Engineer: This site mixes greasy methionines and prolines with scattered charges and exposed backbone, so a binder must cover oily patches without stranding polar groups. The target is an N-acetyltransferase domain-containing protein from Chlamydiia.

Target: MNMTISKASLDDWQTVQNLARFYVYDMARYCGFLPGWETPPNGLYTCDDLSSYFTDSDRYSFLIKVDHELAGFVLINKVGSIPEVDWNMGEFFVISKFQGKGVGRTAAEQIFMQFPGLWEVMQIPENKGAIAFWNKVIQRYTNGHFMHTQTLIPKPIAHIMEVLRFDSLLNFNHL

Starting minibinder: MAEQFTDEELRALIREALDFREIEDVDLDAMSREELEKLFRKYMQGGIFSRFLPGYVEWVREELK

The two are predicted to dock like this:
Amino acid sequence: MNMTISKASLDDWQTVQNLARFYVYDMARYCGFLPGWETPPNGLYTCDDLSSYFTDSDRYSFLIKVDHELAGFVLINKVGSIPEVDWNMGEFFVISKFQGKGVGRTAAEQIFMQFPGLWEVMQIPENKGAIAFWNKVIQRYTNGHFMHTQTLIPKPIAHIMEVLRFDSLLNFNHL
Amino acid sequence: MAEQFTDEELRALIREALDFREIEDVDLDAMSREELEKLFRKYMQGGIFSRFLPGYVEWVREELK
Repeated sequence: MNMTISKASLDDWQTVQNLARFYVYDMARYCGFLPGWETPPNGLYTCDDLSSYFTDSDRYSFLIKVDHELAGFVLINKVGSIPEVDWNMGEFFVISKFQGKGVGRTAAEQIFMQFPGLWEVMQIPENKGAIAFWNKVIQRYTNGHFMHTQTLIPKPIAHIMEVLRFDSLLNFNHL
Repeated sequence: MAEQFTDEELRALIREALDFREIEDVDLDAMSREELEKLFRKYMQGGIFSRFLPGYVEWVREELK
């Protein structure tokens, strides 16, 4: 199994936009209690416009492929829970067919290596699978040198988010 | 998506996003519509905060009544 991660171009925007519908479907499992996450009355899941990840200089998009087959995407921005954050994992999706095979871990590690600085990854506490995944990946990547904290999204009803923060250059494993 | 909001709505939404991120000293009242749309795209679209955007829109619209 040969996994690749490559910078997407504007020509890939519609492909990512289409695939993101399945990411939204998966996320509705955990975000479905929030306003705006109702099942679409026509049954067609959609994702908000992702074009800024392909056009804006402070946003980055990547395709994940396994043996040349599209396997997911990574969308990165520079907007964390505090002003000092250099990189934030905006959206991270591995299609169900390729889950549980090390694809997500390998992609995340390559991204962290490629973008040096202070990283944040946030998780909704309801998504225990994402929490376990990111803790394992970041624990391994940093040899335990990361901060676990929480932040509050106050409106309309206060919701605590889990936050992992680490310096990708100063937190290092022996791989 | 920004085009569906008034300037007043955009300023209120952006203020919530800035407060969440502990960003101070931004004078939203001094900004053009184009500048507000750029900030909206930067701070409200993408990542975990965007999952809460519809709730923020509902809340802001009620507050501005």

Analyst: Every structure and outcome here is computed, and nothing is measured. Mutations always refer to the binder, and each trial is compared with the working design, the best so far.

Engineer: What do F20M, F49M and W59V do?

Analyst: Phe20, in helix 1, rests on target Met122 and residues 151–153. In helix 3, Phe49 meets target Ile153 and Trp59 meets target Lys155. The modelled interface improves, making this the working design. Met20 and Val59 reach target Pro154 and Pro156, Met49 grazes Ile153, and binder Glu63 gains a salt bridge to Lys155. Slimmer side chains may let that loop settle closer, though no mutation is isolated.

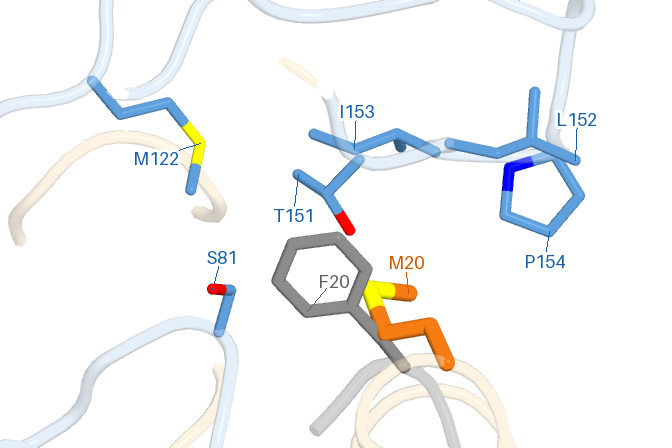
F20M (old side chain gray, new orange) is shown with target Met122, Ile153 and Pro154 (blue). These views use one predicted model apiece and draw its polar contacts as dashes; a bond that most other predictions lack is treated as absent in the text.

Engineer: And M1R, G47H and Y56Q?

Analyst: Met1 touches target Asp48, Gly47's backbone hydrogen-bonds to target Glu91, and Tyr56 lies against target Ile153 and Lys155. By the model, binding becomes far less likely, with no reliable placement. Crowding at 47 or losing the ring at 56 could be responsible.

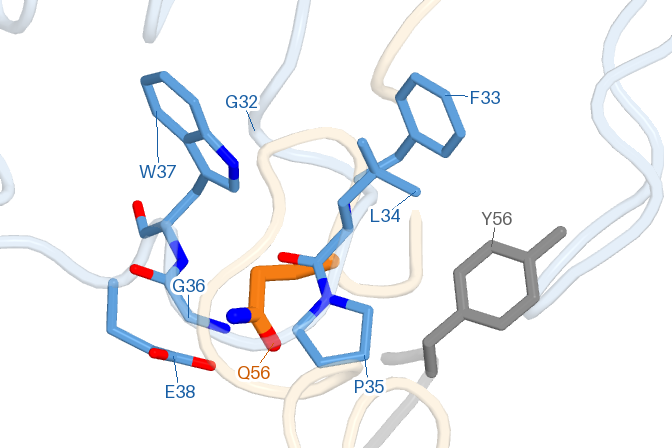
Y56Q is overlaid on the earlier pose, with target Leu34, Pro35 and Trp37.

Engineer: What about K42A, M49A and Y56F?

Analyst: Lys42, in helix 2, contacts target Arg59 and Val79, Met49 skims target Ile153, and Tyr56 hydrogen-bonds to target Lys155's backbone. The modelled interface deteriorates sharply, leaving the pose uncertain. Phenylalanine lacks the hydroxyl and alanines offer less surface, and either might matter.

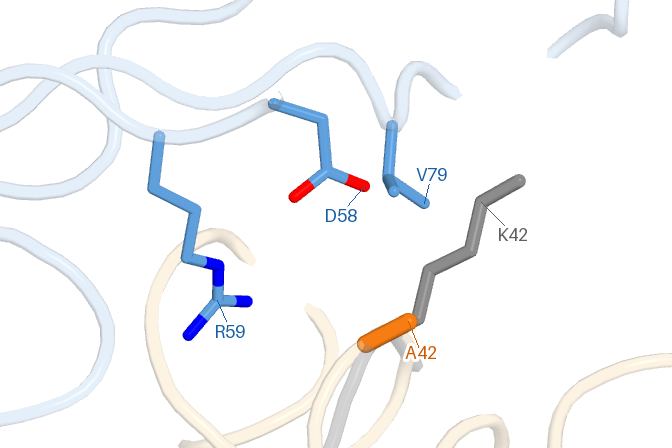
K42A is overlaid on the earlier pose, with target Arg59 and Val79.

Engineer: How do G46V, R51K and E58D fare?

Analyst: Loop residue Gly46 makes only glancing contact, and Glu58 touches target Pro35. Arg51, in helix 3, bonds to target Tyr23, Trp37 and Glu91. This variant is less likely to bind, by the model. Lys51 keeps the salt bridge but loses Tyr23, perhaps because it lacks arginine's branched hydrogen-bonding head. Val46 gains packing, but Asp58 loses contact and binder Gly47 releases Glu91.

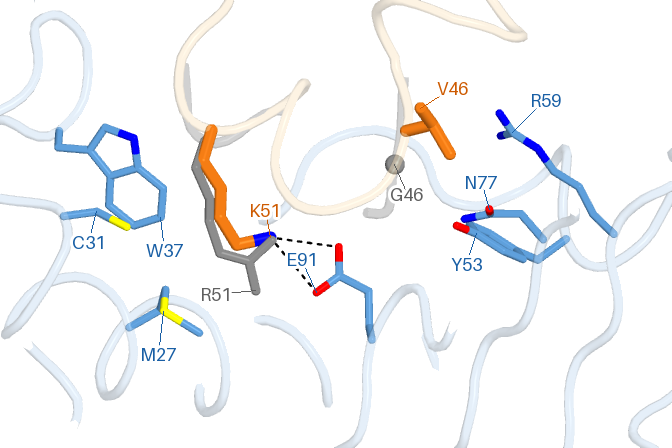
R51K and G46V appear with target Trp37, Arg59, Asn77 and Glu91.

Engineer: And E16D, Q45N and I48Q?

Analyst: Glu16 pairs with target Lys155, Gln45's backbone bonds to target Arg59, and Ile48 sits on target Met122 and Met161. The modelled interface improves, so these mutations join the working design. Asp16 and Asn45 keep those bonds. Gln48 still covers both methionines and adds a hydrogen bond to Met122's backbone, plausibly helping by satisfying a polar group within a greasy patch. Meanwhile binder Tyr56 trades its hydrogen bond for packing on target Pro154.

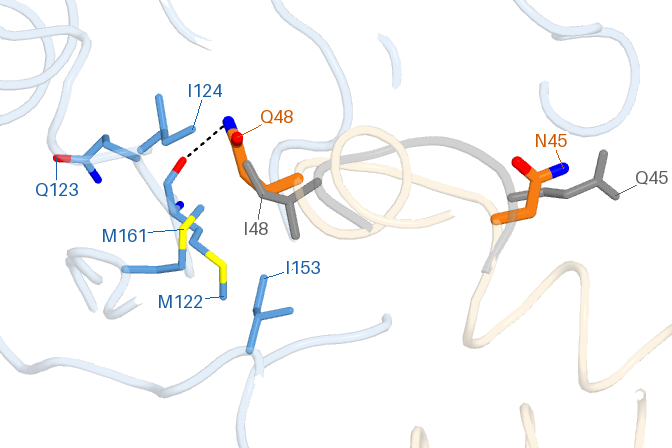
I48Q and Q45N appear with target Met122, Gln123 and Met161.

Engineer: What follows from P54R, Y56V and V60A?

Analyst: Pro54 rests on target Gly36, Tyr56 spans target residues 153–155, and Val60 brushes Lys155 there. The model finds binding much less likely and settles on no pose. Valine probably cannot cover what the ring does, and losing proline may reshape helix 3.

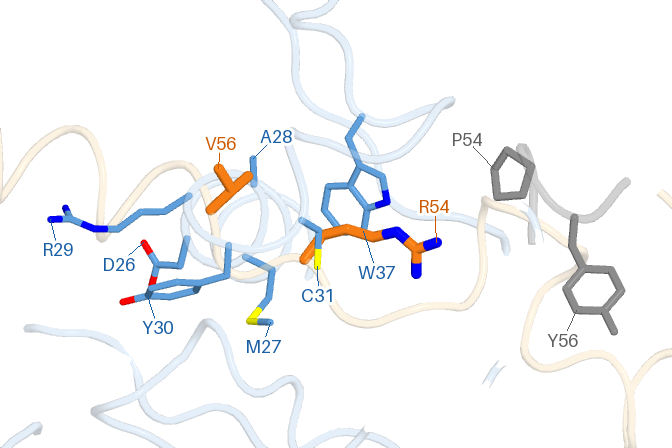
P54R and Y56V are overlaid on the earlier pose, with target Met27, Cys31 and Trp37.

Engineer: And F5Y, D19A and F52M?

Analyst: Phe5 and Asp19 have no lasting target contact, while Phe52 nestles among target Leu34, Ile153, Pro156, His159 and Met161. The modelled interface deteriorates badly, with no dependable pose. Flexible methionine may fill that pocket poorly, although the other mutations could disturb the fold.

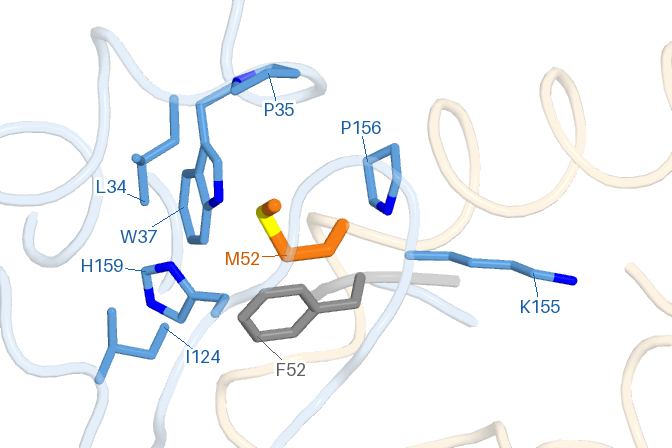
F52M appears with target Leu34, Pro156 and His159.

Engineer: What of N45G, G47A and R51F?

Analyst: Asn45 bonds to target Arg59, Gly47 lies loosely by target Glu91, and Arg51 bridges to that glutamate. Predicted binding is far less likely. Gly45 loses contact, while Ala47 gains a backbone bond to Glu91. Phe51 packs on target Met27, Cys31, Trp37 and Ile124 but makes none of arginine's polar bonds, suggesting that packing alone is insufficient.

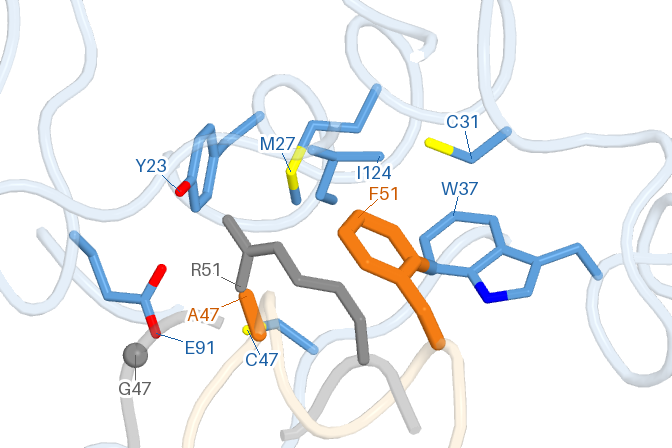
R51F and G47A appear with target Tyr23, Trp37 and Glu91.

Engineer: Then M1W, K42R and V59Y?

Analyst: Met1 is now free of the target, Lys42 leans on target Val79, and Val59 touches target Lys155 and Pro156. The modelled interface deteriorates markedly. Arg42 gains a salt bridge to target Asp58, but Tyr59 loses Pro156, and binder Gln48 and Glu63 lose their polar bonds. Bulk at 59 may displace helix 3.

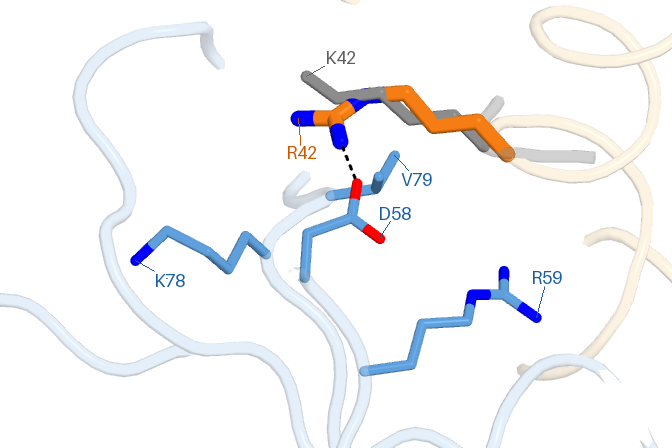
K42R appears with target Asp58, Arg59 and Val79.

Engineer: How about M20L, Y43F and E58L?

Analyst: Met20 meets target Pro154, Tyr43 meets target Val79, and Glu58 grazes target Pro35. Binding is much less likely in the model, which yields no trustworthy pose. These modest contacts don't explain the loss.

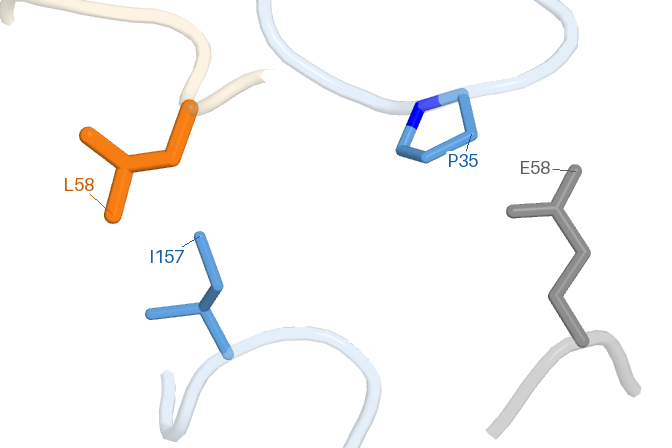
E58L is overlaid on the earlier pose, with target Pro35 and Ile157.

Engineer: And M1V, I23L and K42Q?

Analyst: Met1 makes no stable contact, Ile23 skims target Pro83, and Lys42 rests on target Val79. The modelled interface deteriorates severely and cannot be placed reliably. Losing positive charge near target Asp58 might contribute, but the arginine variant kept that charge and also fared poorly.

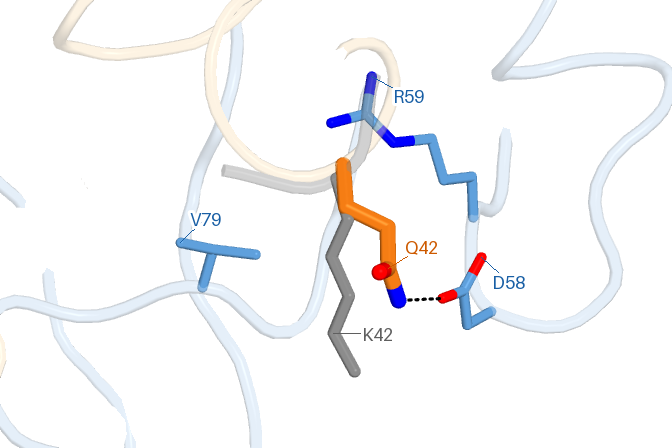
K42Q appears with target Asp58, Arg59 and Val79.

Engineer: What happens with R21H, Q48I and F52M?

Analyst: Arg21 lies along target residues 79–81, bonding to Gly80's backbone. Gln48 bonds to target Met122, and Phe52 fills its pocket. By the model, this is far less likely to bind, and its pose is unresolved. Earlier designs accommodate Ile48, so suspicion falls more on the other mutations.

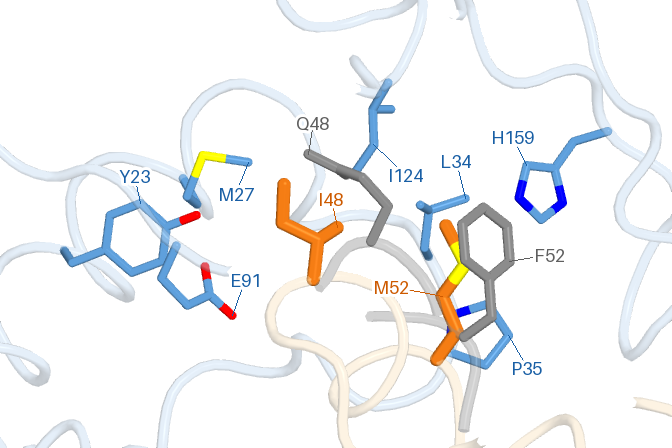
F52M and Q48I appear with target Leu34, Ile124 and His159.

Engineer: And R21Y, Y56V and E63L?

Analyst: Arg21 holds target Gly80, while Tyr56 and Glu63 both engage target Lys155. The modelled interface deteriorates steeply, with no credible pose. Leucine cannot form the salt bridge, and the other mutations may weaken the grip on both target loops.

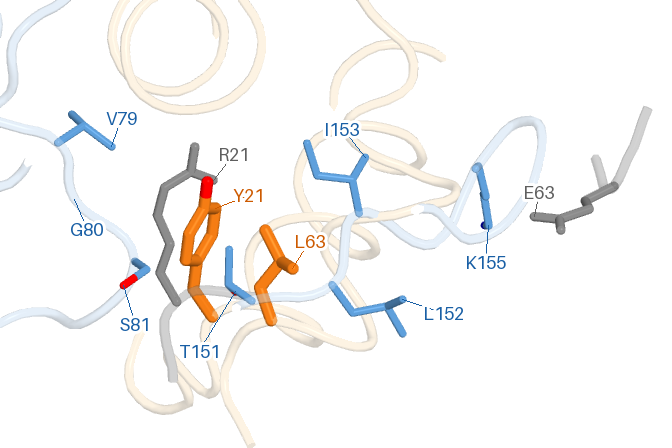
R21Y and E63L are overlaid on the earlier pose, with target Gly80 and Lys155.

Engineer: What about D16W, G46I and E58L?

Analyst: Asp16 pairs with target Lys155, Gly46 brushes target Tyr53 and Arg59, and Glu58 skims target Pro35. The model rates binding far less likely. Trp16 swaps the salt bridge for a bond to the lysine's backbone, Ile46 reaches target Asn77, Val79 and Asn88, and Leu58 covers Pro35. Yet binder Gln48 loses its hydrogen bond, so added bulk may unseat existing contacts.

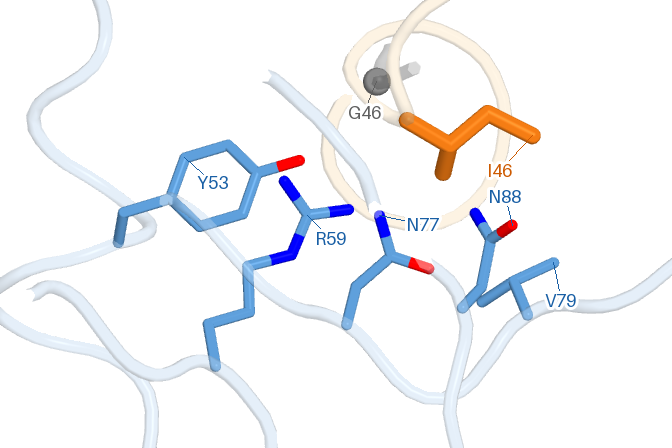
G46I appears with target Asn77, Val79 and Asn88.

Engineer: And E22L, F52Y and Y56L?

Analyst: Glu22 grazes target Ile82 and Pro83, while Phe52 and Tyr56 share target Ile153. The modelled interface deteriorates greatly. Tyr52 hydrogen-bonds to target His159 but loses Ile153, Pro156 and Met161, and Leu56 keeps only target Lys155. The pocket seems to favor phenylalanine's exact shape.

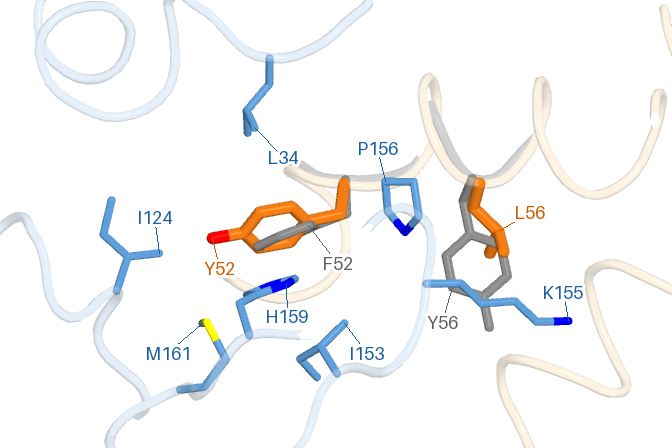
F52Y and Y56L appear with target Ile153, Lys155 and His159.

Engineer: How do F52I, G55W and E58W fare?

Analyst: Phe52 occupies the pocket, and Gly55 and Glu58 lightly touch target Pro35. Binding becomes far less likely by the model, with no convincing pose. Isoleucine may underfill the pocket while the tryptophans crowd its rim.

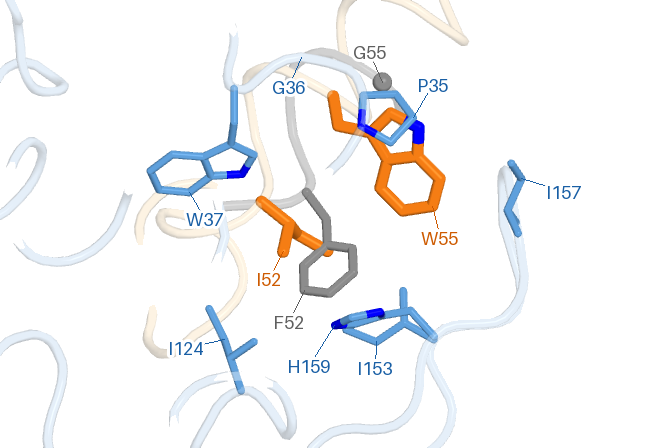
F52I and G55W appear with target Pro35, Trp37 and His159.

Engineer: Then M20W, N45A and E63Y?

Analyst: Their partners are target Pro154, Arg59 and Lys155, respectively. The modelled interface deteriorates heavily. Trp20 and Tyr63 gain packing, but the binder shifts. The bonds from 45 and 63 disappear, as do binder Arg21's to target Gly80 and binder Arg41's to target Asp56. The larger rings may push it out of register.

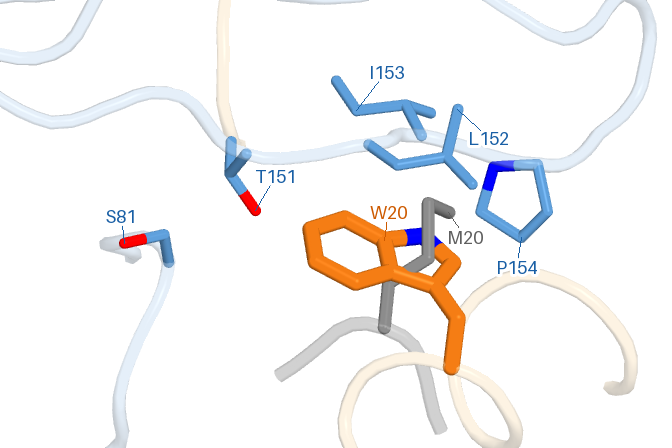
M20W appears with target Ile153 and Pro154.

Engineer: And R21E, E22S and R51A?

Analyst: Arg21 bonds to target Gly80, Glu22 skims target Pro83, and Arg51 holds target Tyr23, Trp37 and Glu91. This is much less likely to bind, by the model, and no clear pose emerges. Removing both arginines probably costs important polar anchors.

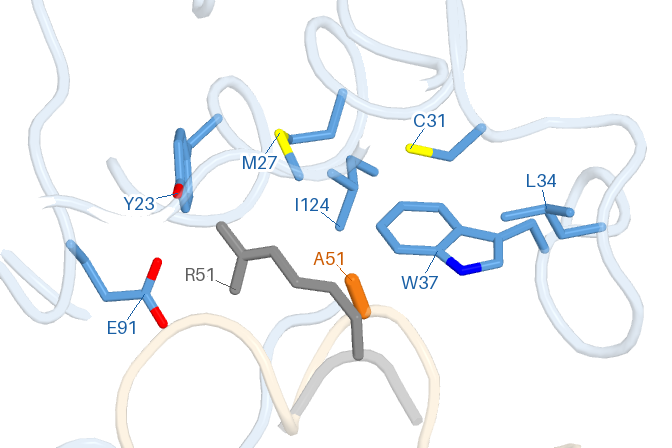
R51A appears with target Tyr23, Trp37 and Glu91.

Engineer: Which design is best overall?

Analyst: The one carrying F20M, F49M, W59V, E16D, Q45N and I48Q. It has a confidently modelled interface and is predicted to be far more likely to bind than the start.

Final minibinder: MAEQFTDEELRALIRDALDMREIEDVDLDAMSREELEKLFRKYMNGGQMSRFLPGYVEVVREELK

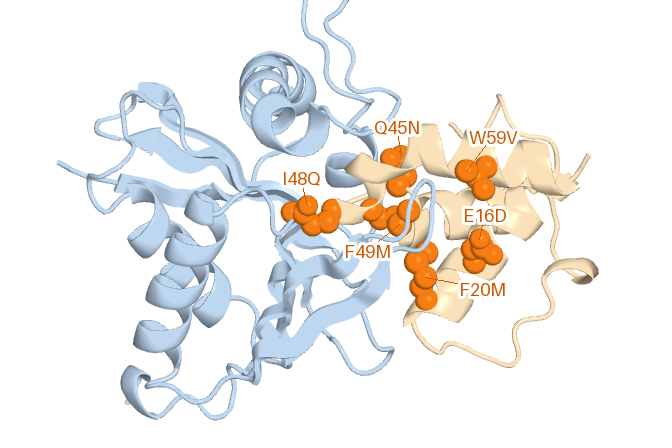
The final complex shows the target in pale blue, the binder in pale orange and the mutated side chains as orange spheres.

Engineer: So what does this target want?

Analyst: Mutations come in groups, so individual preferences are inferences. In helix 3, the predictions favor arginine at 51 for target Tyr23 and Glu91, phenylalanine at 52 for the hydrophobic pocket, tyrosine at 56 along target residues 153–155, and glutamine at 48 for target Met122's backbone. Binder Arg21 and Arg41 secure target Gly80 and Asp56, while acids at 16 and 63 pair with target Lys155. Beside the target's prolines, the predictions favor methionine at 20 and valine at 59. They disfavor large rings at those two positions, side chains on binder Gly46 and Gly47, and trading polar anchors for extra greasy contact.